# Changes at the interface between a nanobody and a virion structural protein

The target is a virion structural protein, and the binder is a nanobody, a single antibody domain that touches its target through three loops, CDR1, CDR2 and CDR3. The surface it covers is mostly greasy: a strand runs into a proline-containing loop, and a short helix lies alongside. Phenylalanine, leucine, isoleucine and proline side chains give the binder flat, water-shy ground, while one aspartate and stretches of exposed backbone offer hydrogen bonds. All structures here are predicted, and every gain or loss in binding is a model's estimate from them, not a laboratory measurement.

Target sequence: MIIKLSPYAPLPGSDERLVLARVGEVLTVNGQSFDFTPLPEGGELPAEAIGSEWFAGPVVRREGRLEFSLRLPLADGASAAARFPEPMLIEADGPVELPR

Starting binder: DVQLQASGGGSVQAGGSLRLSCVASQNLSPSTALGWYRQVPGSQRERVALIWLRYIEYAGSVEGRFTISRDNAKNSIYLQMNNLKPEDSAVYYCRAWGSGDYWGQGTQVTVSS

Here is the predicted structure of the unmutated complex.
Amino acid sequence: MIIKLSPYAPLPGSDERLVLARVGEVLTVNGQSFDFTPLPEGGELPAEAIGSEWFAGPVVRREGRLEFSLRLPLADGASAAARFPEPMLIEADGPVELPR
Amino acid sequence: DVQLQASGGGSVQAGGSLRLSCVASQNLSPSTALGWYRQVPGSQRERVALIWLRYIEYAGSVEGRFTISRDNAKNSIYLQMNNLKPEDSAVYYCRAWGSGDYWGQGTQVTVSS
Repeated sequence: MIIKLSPYAPLPGSDERLVLARVGEVLTVNGQSFDFTPLPEGGELPAEAIGSEWFAGPVVRREGRLEFSLRLPLADGASAAARFPEPMLIEADGPVELPR
Repeated sequence: DVQLQASGGGSVQAGGSLRLSCVASQNLSPSTALGWYRQVPGSQRERVALIWLRYIEYAGSVEGRFTISRDNAKNSIYLQMNNLKPEDSAVYYCRAWGSGDYWGQGTQVTVSS
């Protein structure tokens, strides 16, 4: 799966965090699991159909690979990698390491 | 090992209504795709309705007449069928798919003119 990140600055004093894990084509976002196996090749699921505000754009399947756009809350002193994140290629199951 | 149990079929006159129900033997993930399919003997199964998260899709032949819904608390999927036509006569199957792929046994709908 390919994960694109849309960084934002949370309100001061907020504890907003993004915690991701992957198992196959199931993405867990802050403890909520989303199974995207039903998405056919070339298909698109709009962000508003997902029912989670963590999705910044549609989920698409291209060349057999799921592509996601997620909001990334920036911590104080966030690195350049977190402020200008590159798309991540995730091939392993388990926790997804995010730029900080 | 999820089992789907479809019910609510029967015979009605054209213009009538039926409500199909499908109950899962276990809790389904809220992100599991759910659908209703129908089959006339000698034809392939066709999907008539799909619900996946907040996405809903109908076959053109039933749009405006059929409504799919889900009740996660009851592990149930419904198909409300209004203004039924003889062409709607078929065996109706529910399906749940995602990481697994499960089918109900079907329920017969017969619409007489």

Residues are numbered sequentially along each chain, not by an antibody numbering scheme. On the target, the strand contributes Ser33, Phe34 and Asp35, the loop Phe36 to Leu39, a neighboring strand Leu45, and the helix Glu48 to Ile50, with Gly51 just after it. The starting binder is the first running best. Each variant below is built on the running best of its moment, and replaces it only if predicted to bind better.

Variant 1 makes a single change in CDR2, p.Trp52Asp. The complex formed by the target and the binder bearing p.Trp52Asp is likely much looser than with the running best, which stays as it is. In the running best, the binder's Trp52 covers target residues Phe36, Pro38, Leu39 and Leu45, a wholly hydrophobic group. With aspartate there, the model finds no placement it trusts, so no new contacts can be described. A likely reason is that a small, negatively charged side chain cannot replace a large aromatic one on greasy ground.

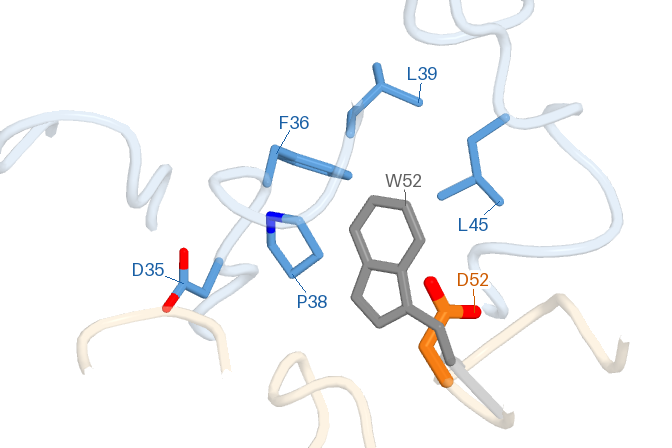
Close-up of p.Trp52Asp, laid onto the earlier design's pose, with the old side chain in gray, the new one in orange, and target residues Asp35, Phe36, Pro38, Leu39 and Leu45 in blue. The close-ups each come from a single predicted structure, whose polar contacts are dashed; the text counts only contacts that most of the models share.

Variant 2 combines three changes: p.Ala33Leu in CDR1, p.Tyr55Phe in CDR2 and p.Gly98Trp in CDR3. Given these changes, the variant is expected to fall far short of the running best in binding the target, and none of them is kept. Before the changes, the binder's Ala33 rests against target Pro38, Tyr55 against target Leu45, and Gly98 only grazes target Asp35, Thr37 and Pro38. Afterward, the predicted complex is too uncertain to read. Two of the changes add considerable bulk, which may crowd a close-fitting interface, but the three arrive together and the blame cannot be divided.

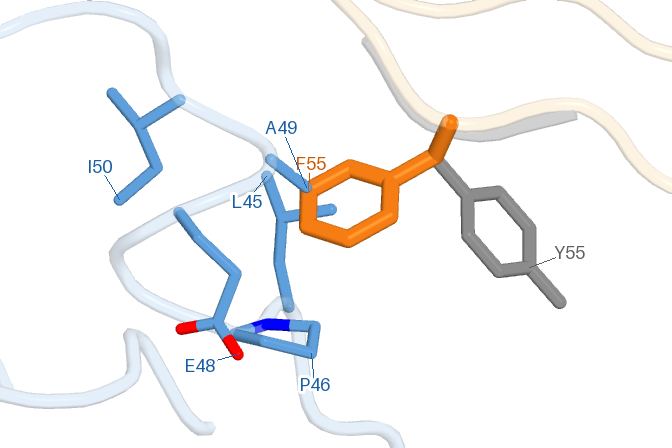
Close-up of p.Tyr55Phe, one of the three changes, laid onto the earlier design's pose, with target residues Leu45, Pro46, Glu48, Ala49 and Ile50.

Variant 3 changes one CDR2 residue, p.Arg54Phe. Given p.Arg54Phe, the model would expect binding that is greatly diminished, and the running best is unchanged. The binder's Arg54 lies over the target's helix end, touching Ala49 and Gly51, and its backbone shares a hydrogen bond with the backbone of Ala49. With phenylalanine, the model no longer commits to a binding arrangement. Phenylalanine has a backbone too, so that bond is not ruled out by chemistry alone; perhaps the rigid, uncharged ring is simply a poor stand-in for a long, flexible, charged chain.

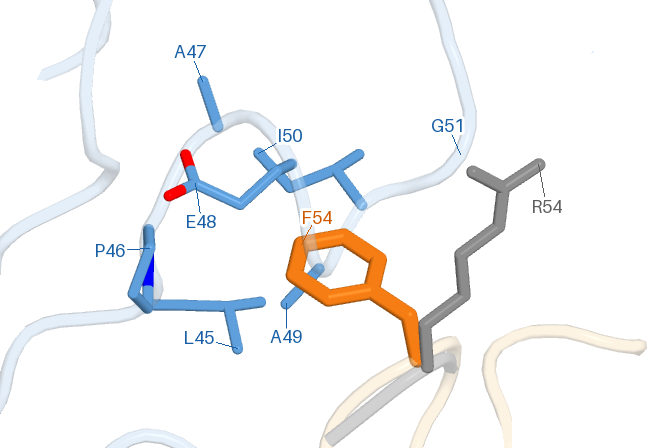
Close-up of p.Arg54Phe, laid onto the earlier design's pose, with target residues Leu45 to Gly51 along the helix.

Variant 4 returns to the CDR2 tryptophan with p.Trp52Met. The complex formed by the target and the binder bearing p.Trp52Met is likely much looser than with the running best, so the tryptophan remains. The old contacts are the same four as before: target Phe36, Pro38, Leu39 and Leu45. Methionine is hydrophobic, unlike aspartate, yet the prediction again yields no dependable complex. This suggests that greasiness alone is not enough here, and that the breadth of an aromatic side chain matters as well.

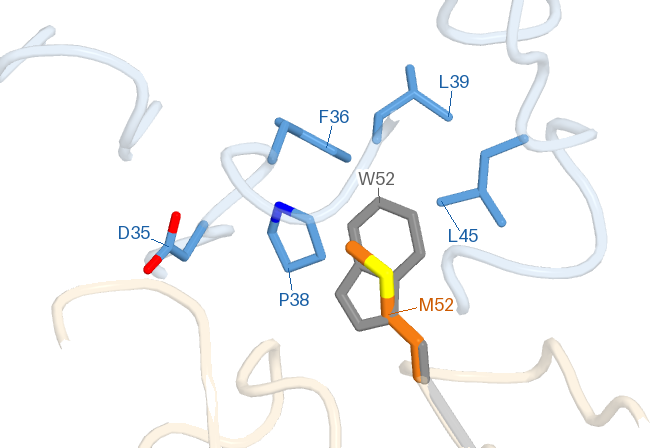
Close-up of p.Trp52Met, laid onto the earlier design's pose, with target residues Asp35, Phe36, Pro38, Leu39 and Leu45.

Variant 5 makes three changes at once: p.Ser31Gly in CDR1, and p.Leu53Ile and p.Arg54Ser in CDR2. Given this trio, the variant is expected to fall far short of the running best in binding the target, and all three are dropped. The binder's Ser31 touches target Phe34 and Asp35, and its side chain hydrogen-bonds to the backbone of Asp35. Leu53 presses on target Ile50, while Arg54 holds Ala49 and Gly51 as described above. No reliable pose emerges after the changes. Glycine has no side chain with which to keep the serine's hydrogen bond, which may contribute, but this variant cannot separate the three effects.

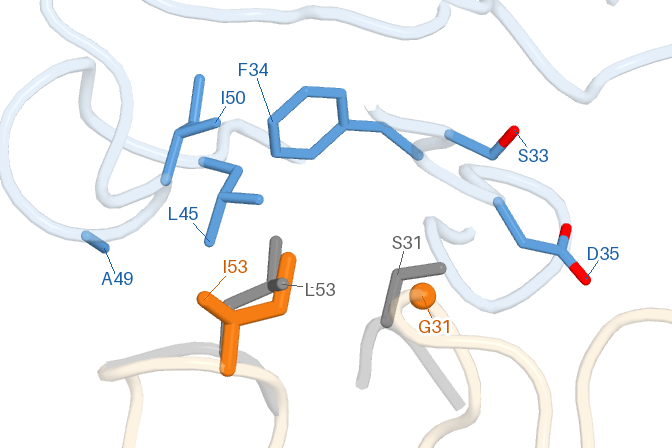
Close-up of p.Ser31Gly and p.Leu53Ile, laid onto the earlier design's pose, with target residues Ser33, Phe34, Asp35, Leu45, Ala49 and Ile50.

Variant 6 enlarges a CDR2 side chain with p.Leu53Trp. Given p.Leu53Trp, the model would expect binding that is greatly diminished, and leucine stays in the running best. Leu53 of the binder sits against target Ile50, a modest hydrophobic pairing. Tryptophan is hydrophobic too, but far larger, and the model cannot place the altered binder with confidence. Excess size is the simplest explanation, though without a trustworthy pose it remains a guess.

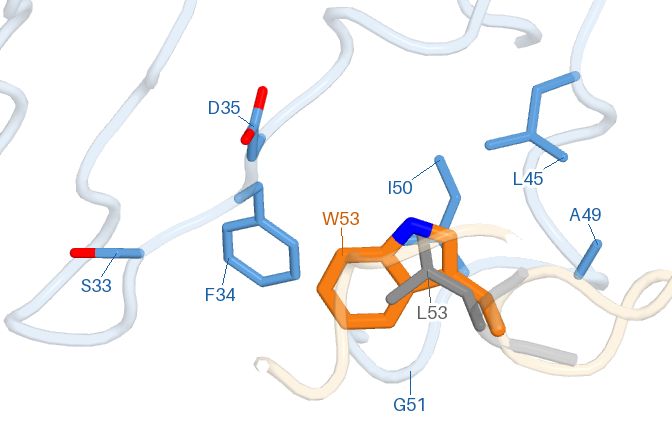
Close-up of p.Leu53Trp with target residues Ser33, Phe34, Asp35, Leu45, Ala49, Ile50 and Gly51.

Variant 7 tests CDR1 with p.Ser31Asn. The complex formed by the target and the binder bearing p.Ser31Asn is likely much looser than with the running best, and serine is retained. The binder's Ser31 combines contact with target Phe34 and Asp35 with a side-chain hydrogen bond to the backbone of Asp35. Asparagine can also form hydrogen bonds, but the predicted complex loses its definition. Since polarity is preserved, the larger size of asparagine may be what this spot does not accommodate.

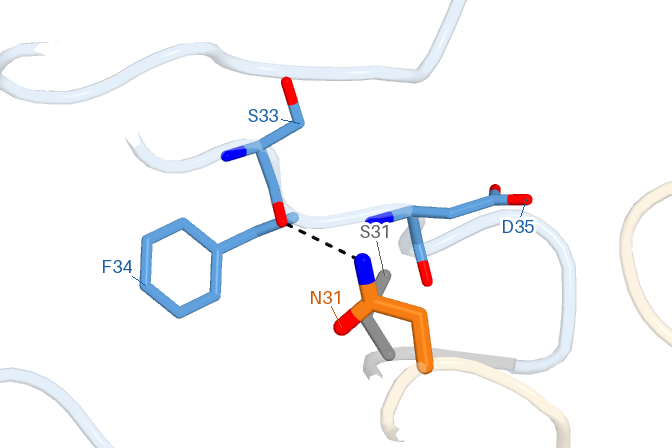
Close-up of p.Ser31Asn with target residues Ser33, Phe34 and Asp35.

Variant 8 changes a CDR3 glycine, p.Gly100Asn. Given p.Gly100Asn, the variant is expected to surpass the running best in binding the target, and it becomes the new running best. Neither the old glycine nor the new asparagine makes a lasting contact with the target, so the contacts do not explain the gain. An indirect effect on the binder's own loop is possible, since glycine is unusually flexible, but nothing here demonstrates it.

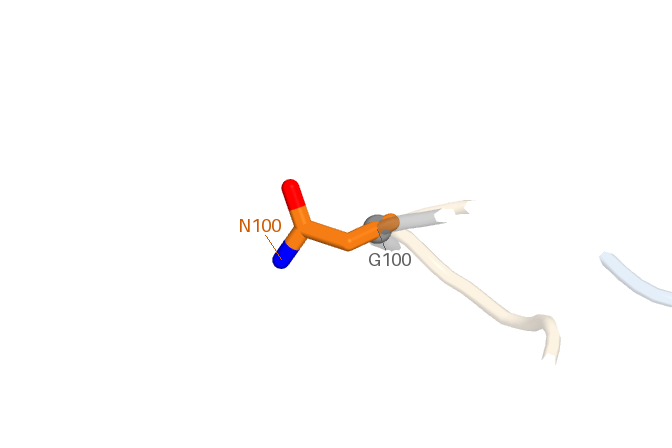
Close-up of p.Gly100Asn, with no target residue close enough to be drawn.

Variant 9 keeps Asn100 and adds p.Pro30Phe in CDR1. Given p.Pro30Phe, the model would expect binding that is improved, and this variant takes over as the running best. Pro30 of the binder has no steady contact with the target. Phe30 reaches it, lying against target Gln32, Ser33 and Phe34 on the strand. A plausible reason for the gain is that a large aromatic side chain brings new hydrophobic contact, notably with target Phe34, where proline contributes none.

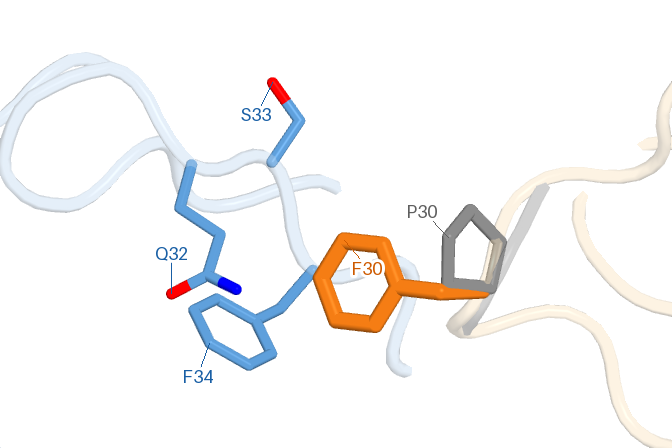
Close-up of p.Pro30Phe with target residues Gln32, Ser33 and Phe34.

Variant 10 adds p.Leu53Met in CDR2 to the binder carrying Phe30 and Asn100. The complex formed by the target and the binder bearing p.Leu53Met is likely about as tight as with the running best, so the change is not carried forward. In this background, Leu53 touches target Phe34 and Ile50. Met53 keeps both and extends to target Phe36 and Leu45, but the binder's Phe30 gives up its contacts with Gln32, Ser33 and Phe34. The longer, flexible side chain gains hydrophobic contact in one place while another is lost, which may be why the two roughly balance.

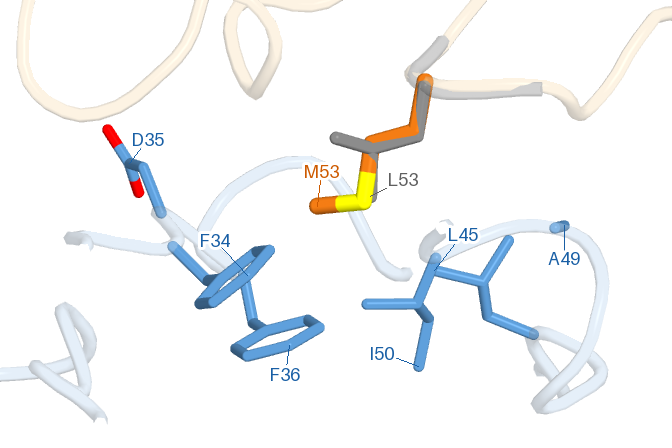
Close-up of p.Leu53Met with target residues Phe34, Asp35, Phe36, Leu45, Ala49 and Ile50.

Variant 11 revisits the new CDR1 aromatic with p.Phe30Arg. Given p.Phe30Arg, the variant is expected to fall far short of the running best in binding the target, and Phe30 stays. The phenylalanine lies firmly against target Gln32, Ser33 and Phe34. Arginine only skims target Gln32, Phe34, Ile50 and Gly51, without settling on any of them. A charged side chain is probably less at home than an aromatic one beside phenylalanine and isoleucine.

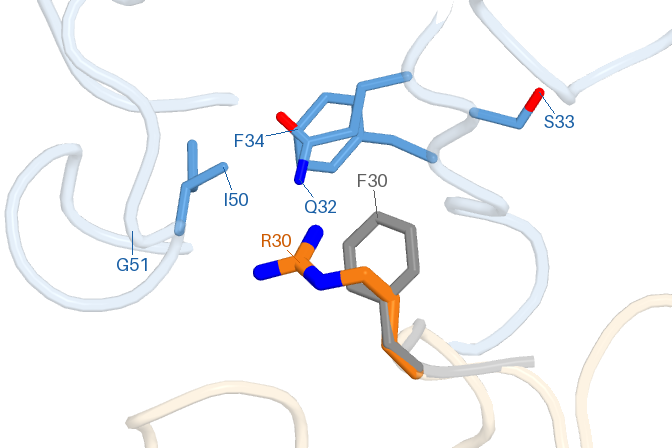
Close-up of p.Phe30Arg with target residues Gln32, Ser33, Phe34, Ile50 and Gly51.

Variant 12 turns to CDR3 with p.Trp97His. Given p.Trp97His, the model would expect binding that is greatly diminished, and the running best keeps its tryptophan. Trp97 of the binder lies against target Pro38, a pairing of two hydrophobic rings. With histidine, the prediction offers no complex firm enough to interpret. Histidine is aromatic as well, but smaller and more polar, so it probably covers the proline less well.

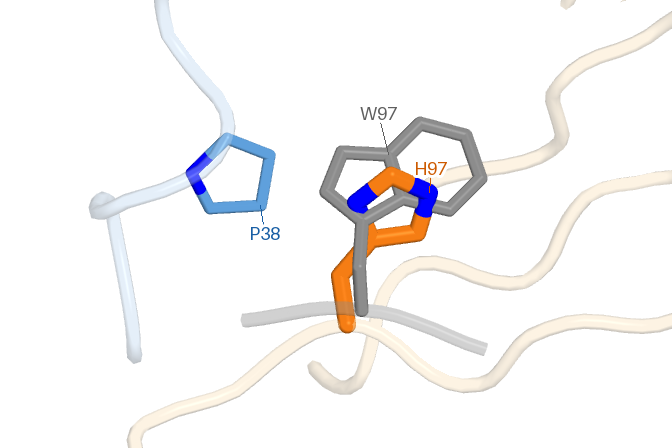
Close-up of p.Trp97His with target residue Pro38.

Variant 13 places a charge in CDR3 with p.Ser99Asp. The complex formed by the target and the binder bearing p.Ser99Asp is likely much looser than with the running best, and the change is discarded. Ser99 of the binder bonds to target Asp35 twice, through its backbone and through its side chain. Aspartate leaves the model without a convincing arrangement. The likely problem is charge: a second negative group facing the target's own aspartate should be repelled.

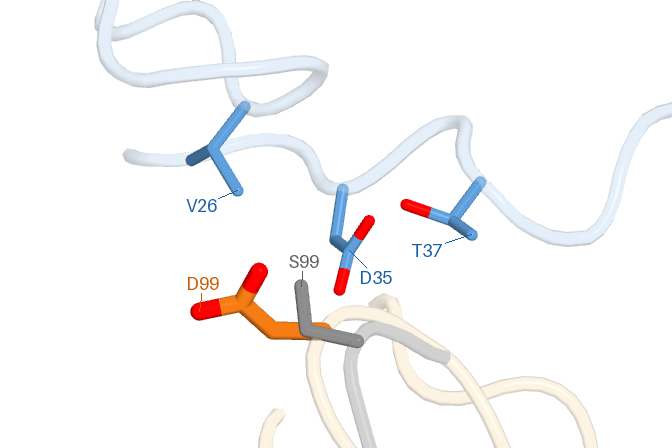
Close-up of p.Ser99Asp with target residues Val26, Asp35 and Thr37.

Variant 14 makes p.Ser31Gly alone, now in the binder with Phe30 and Asn100. Given p.Ser31Gly, the variant is expected to fall far short of the running best in binding the target, and serine survives again. What is at stake is the binder's contact with target Phe34 and Asp35, plus the side-chain hydrogen bond to the backbone of Asp35. Glycine cannot make that bond, and the predicted pose becomes unreliable. Tested by itself, this change is enough for a large predicted loss, so it may well have weighed on variant 5 too.

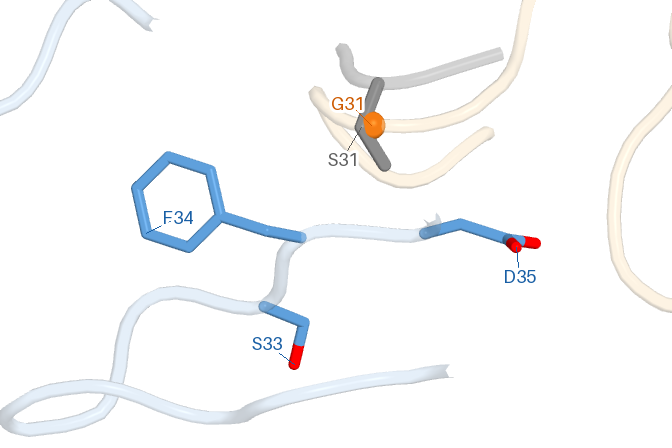
Close-up of p.Ser31Gly with target residues Ser33, Phe34 and Asp35.

Variant 15 tries another polar replacement in CDR3, p.Trp97Gln. Given p.Trp97Gln, the model would expect binding that is greatly diminished, and Trp97 remains. Here the pose can be read: Gln97 still touches target Pro38, and the backbones of the binder's Gly98 and Ser99 each gain a hydrogen bond to target Thr37. A list of contacts would not foretell so large a loss. Perhaps the polar, non-aromatic glutamine makes a much poorer partner for proline, but the contacts alone do not settle it.

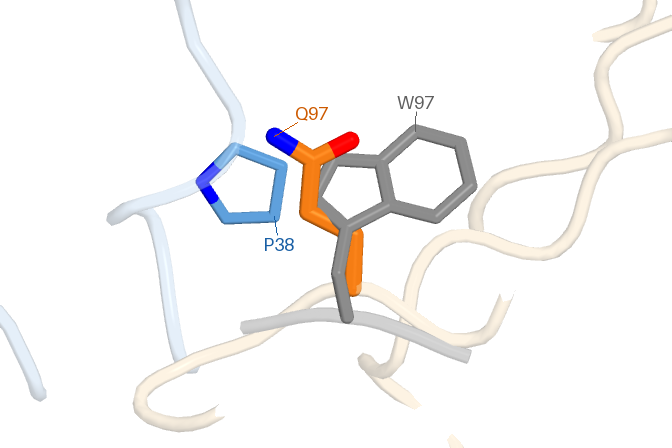
Close-up of p.Trp97Gln with target residue Pro38.

Variant 16 combines p.Leu53Met and p.Tyr55Ala in CDR2 with p.Ser99Val in CDR3. The complex formed by the target and the binder bearing these three changes is likely tighter than with the running best, and all three are carried forward. Met53 again spans target Phe34, Phe36, Leu45 and Ile50, and Phe30 again leaves Gln32, Ser33 and Phe34. Ala55 merely grazes target Leu45 and Ala49, where Tyr55 had leaned on Leu45. Val99 loses the serine's side-chain bond but keeps the backbone hydrogen bond to target Asp35. Since Met53 alone is predicted to be neutral, the gain seems to need at least one of the other two changes, but which one is unresolved.

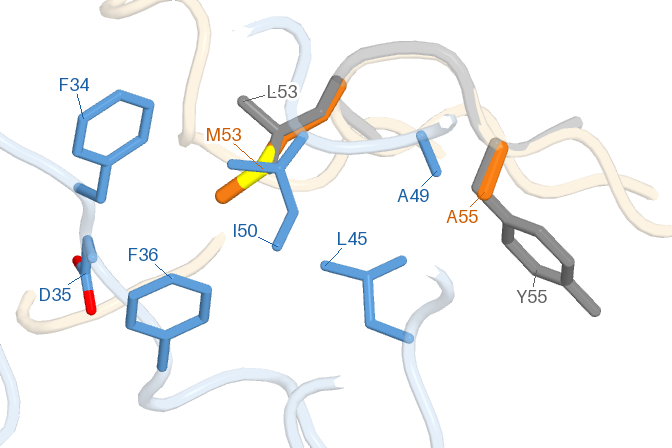
Close-up of p.Leu53Met and p.Tyr55Ala with target residues Phe34, Asp35, Phe36, Leu45, Ala49 and Ile50.

Variant 17 tests the CDR2 tryptophan once more, with p.Trp52His. Given p.Trp52His, the variant is expected to fall far short of the running best in binding the target, and the tryptophan is kept. His52 holds on to target Pro38 and gains a side-chain hydrogen bond to the backbone of Asp35, but it gives up Phe36, Leu39 and Leu45. The binder's Arg54 also loses Gly51. One new polar bond apparently does not repay the lost hydrophobic cover, as might be expected of a smaller, more polar ring.

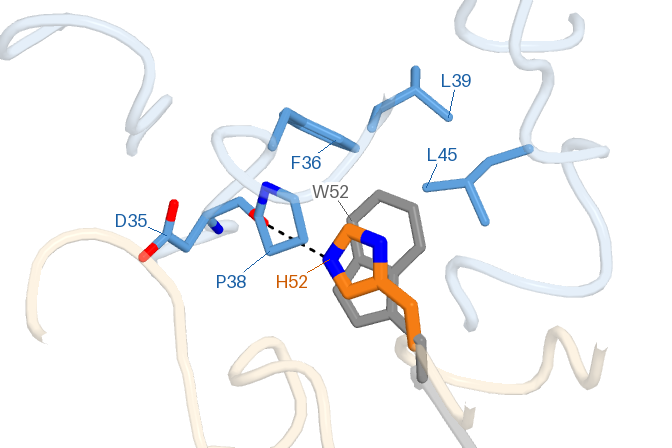
Close-up of p.Trp52His with target residues Asp35, Phe36, Pro38, Leu39 and Leu45.

Variant 18 places a ring in CDR1 with p.Ser31His. Given p.Ser31His, the model would expect binding that is greatly diminished, and the running best is untouched. The side-chain hydrogen bond moves from the backbone of target Asp35 to that of Ser33, and contact with Phe34 persists while contact with Asp35 goes. The binder's Met53 also loses Phe34. Histidine's greater size probably disturbs a fit that the small serine allows.

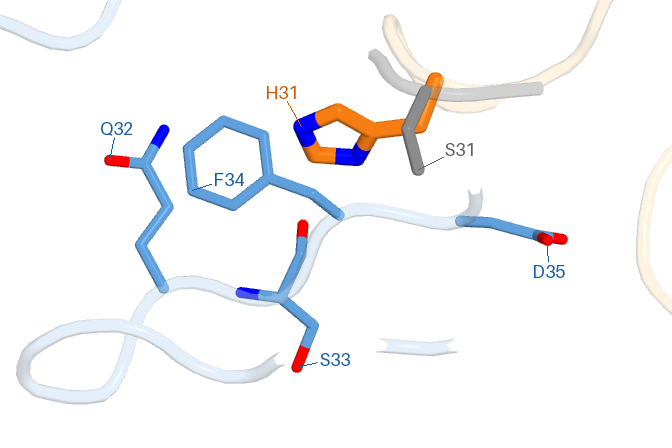
Close-up of p.Ser31His with target residues Gln32, Ser33, Phe34 and Asp35.

Variant 19 puts a long, positively charged side chain at the same place, p.Ser31Arg. The complex formed by the target and the binder bearing p.Ser31Arg is likely looser than with the running best, a plain loss rather than a large one, and serine stays. Arg31 bonds through its side chain to the backbone of target Ser33 and touches Ser33 and Phe34, but no longer Asp35. Elsewhere, the binder's Met53 loses Phe34 and Phe36, and Arg54 loses Gly51. Bulk again seems the likeliest culprit, since the opposite charge of nearby Asp35 does not rescue the variant.

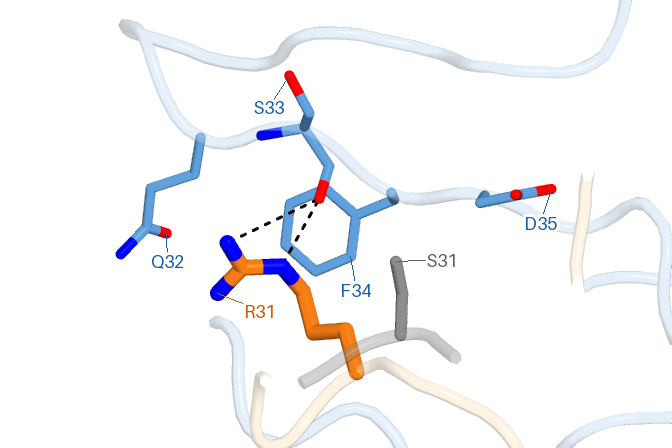
Close-up of p.Ser31Arg with target residues Gln32, Ser33, Phe34 and Asp35.

The overall best is therefore variant 16, which carries p.Pro30Phe, p.Leu53Met, p.Tyr55Ala, p.Ser99Val and p.Gly100Asn. It is predicted to bind far better than the starting binder, through an interface the model places with confidence. In it, Phe30 rests on target Ile50.

Final binder: DVQLQASGGGSVQAGGSLRLSCVASQNLSFSTALGWYRQVPGSQRERVALIWMRAIEYAGSVEGRFTISRDNAKNSIYLQMNNLKPEDSAVYYCRAWGVNDYWGQGTQVTVSS

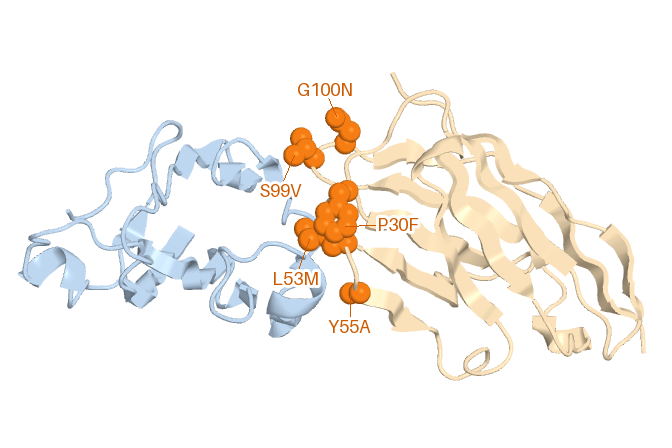
The whole final complex, with the target in pale blue, the binder in pale orange, and the side chains that differ from the start as orange spheres.

What this target wants from a binder, as far as the predictions go, is broad hydrophobic cover with a few small, well-placed polar contacts. Position 52 favors tryptophan over the patch formed by target Phe36, Pro38, Leu39 and Leu45; aspartate, methionine and histidine are all predicted to be much worse. Position 97 also favors tryptophan, against target Pro38, over histidine or glutamine.

Position 31 favors serine, small but able to hydrogen-bond to the backbone of target Asp35. Glycine removes that bond, while asparagine, histidine and arginine are larger, and all four are predicted to lose binding. At position 30, phenylalanine is favored over both proline and arginine, although its exact contacts shift as position 53 changes.

Position 53 suits a flexible, medium-sized hydrophobic side chain: leucine and methionine look equivalent when swapped alone, whereas tryptophan appears too large. Isoleucine was tried only alongside other changes, so it remains open. At position 54, the predictions favor arginine over phenylalanine; serine there was never tested alone.

At position 99, the backbone hydrogen bond to target Asp35 persists with valine, and a negative charge is best avoided. The benefit of Val99 cannot be separated from that of Ala55. Asparagine at position 100 is favored for reasons the contacts do not reveal. The bulkier residues at positions 33 and 98 failed only as part of a group, so they call for caution rather than a rule.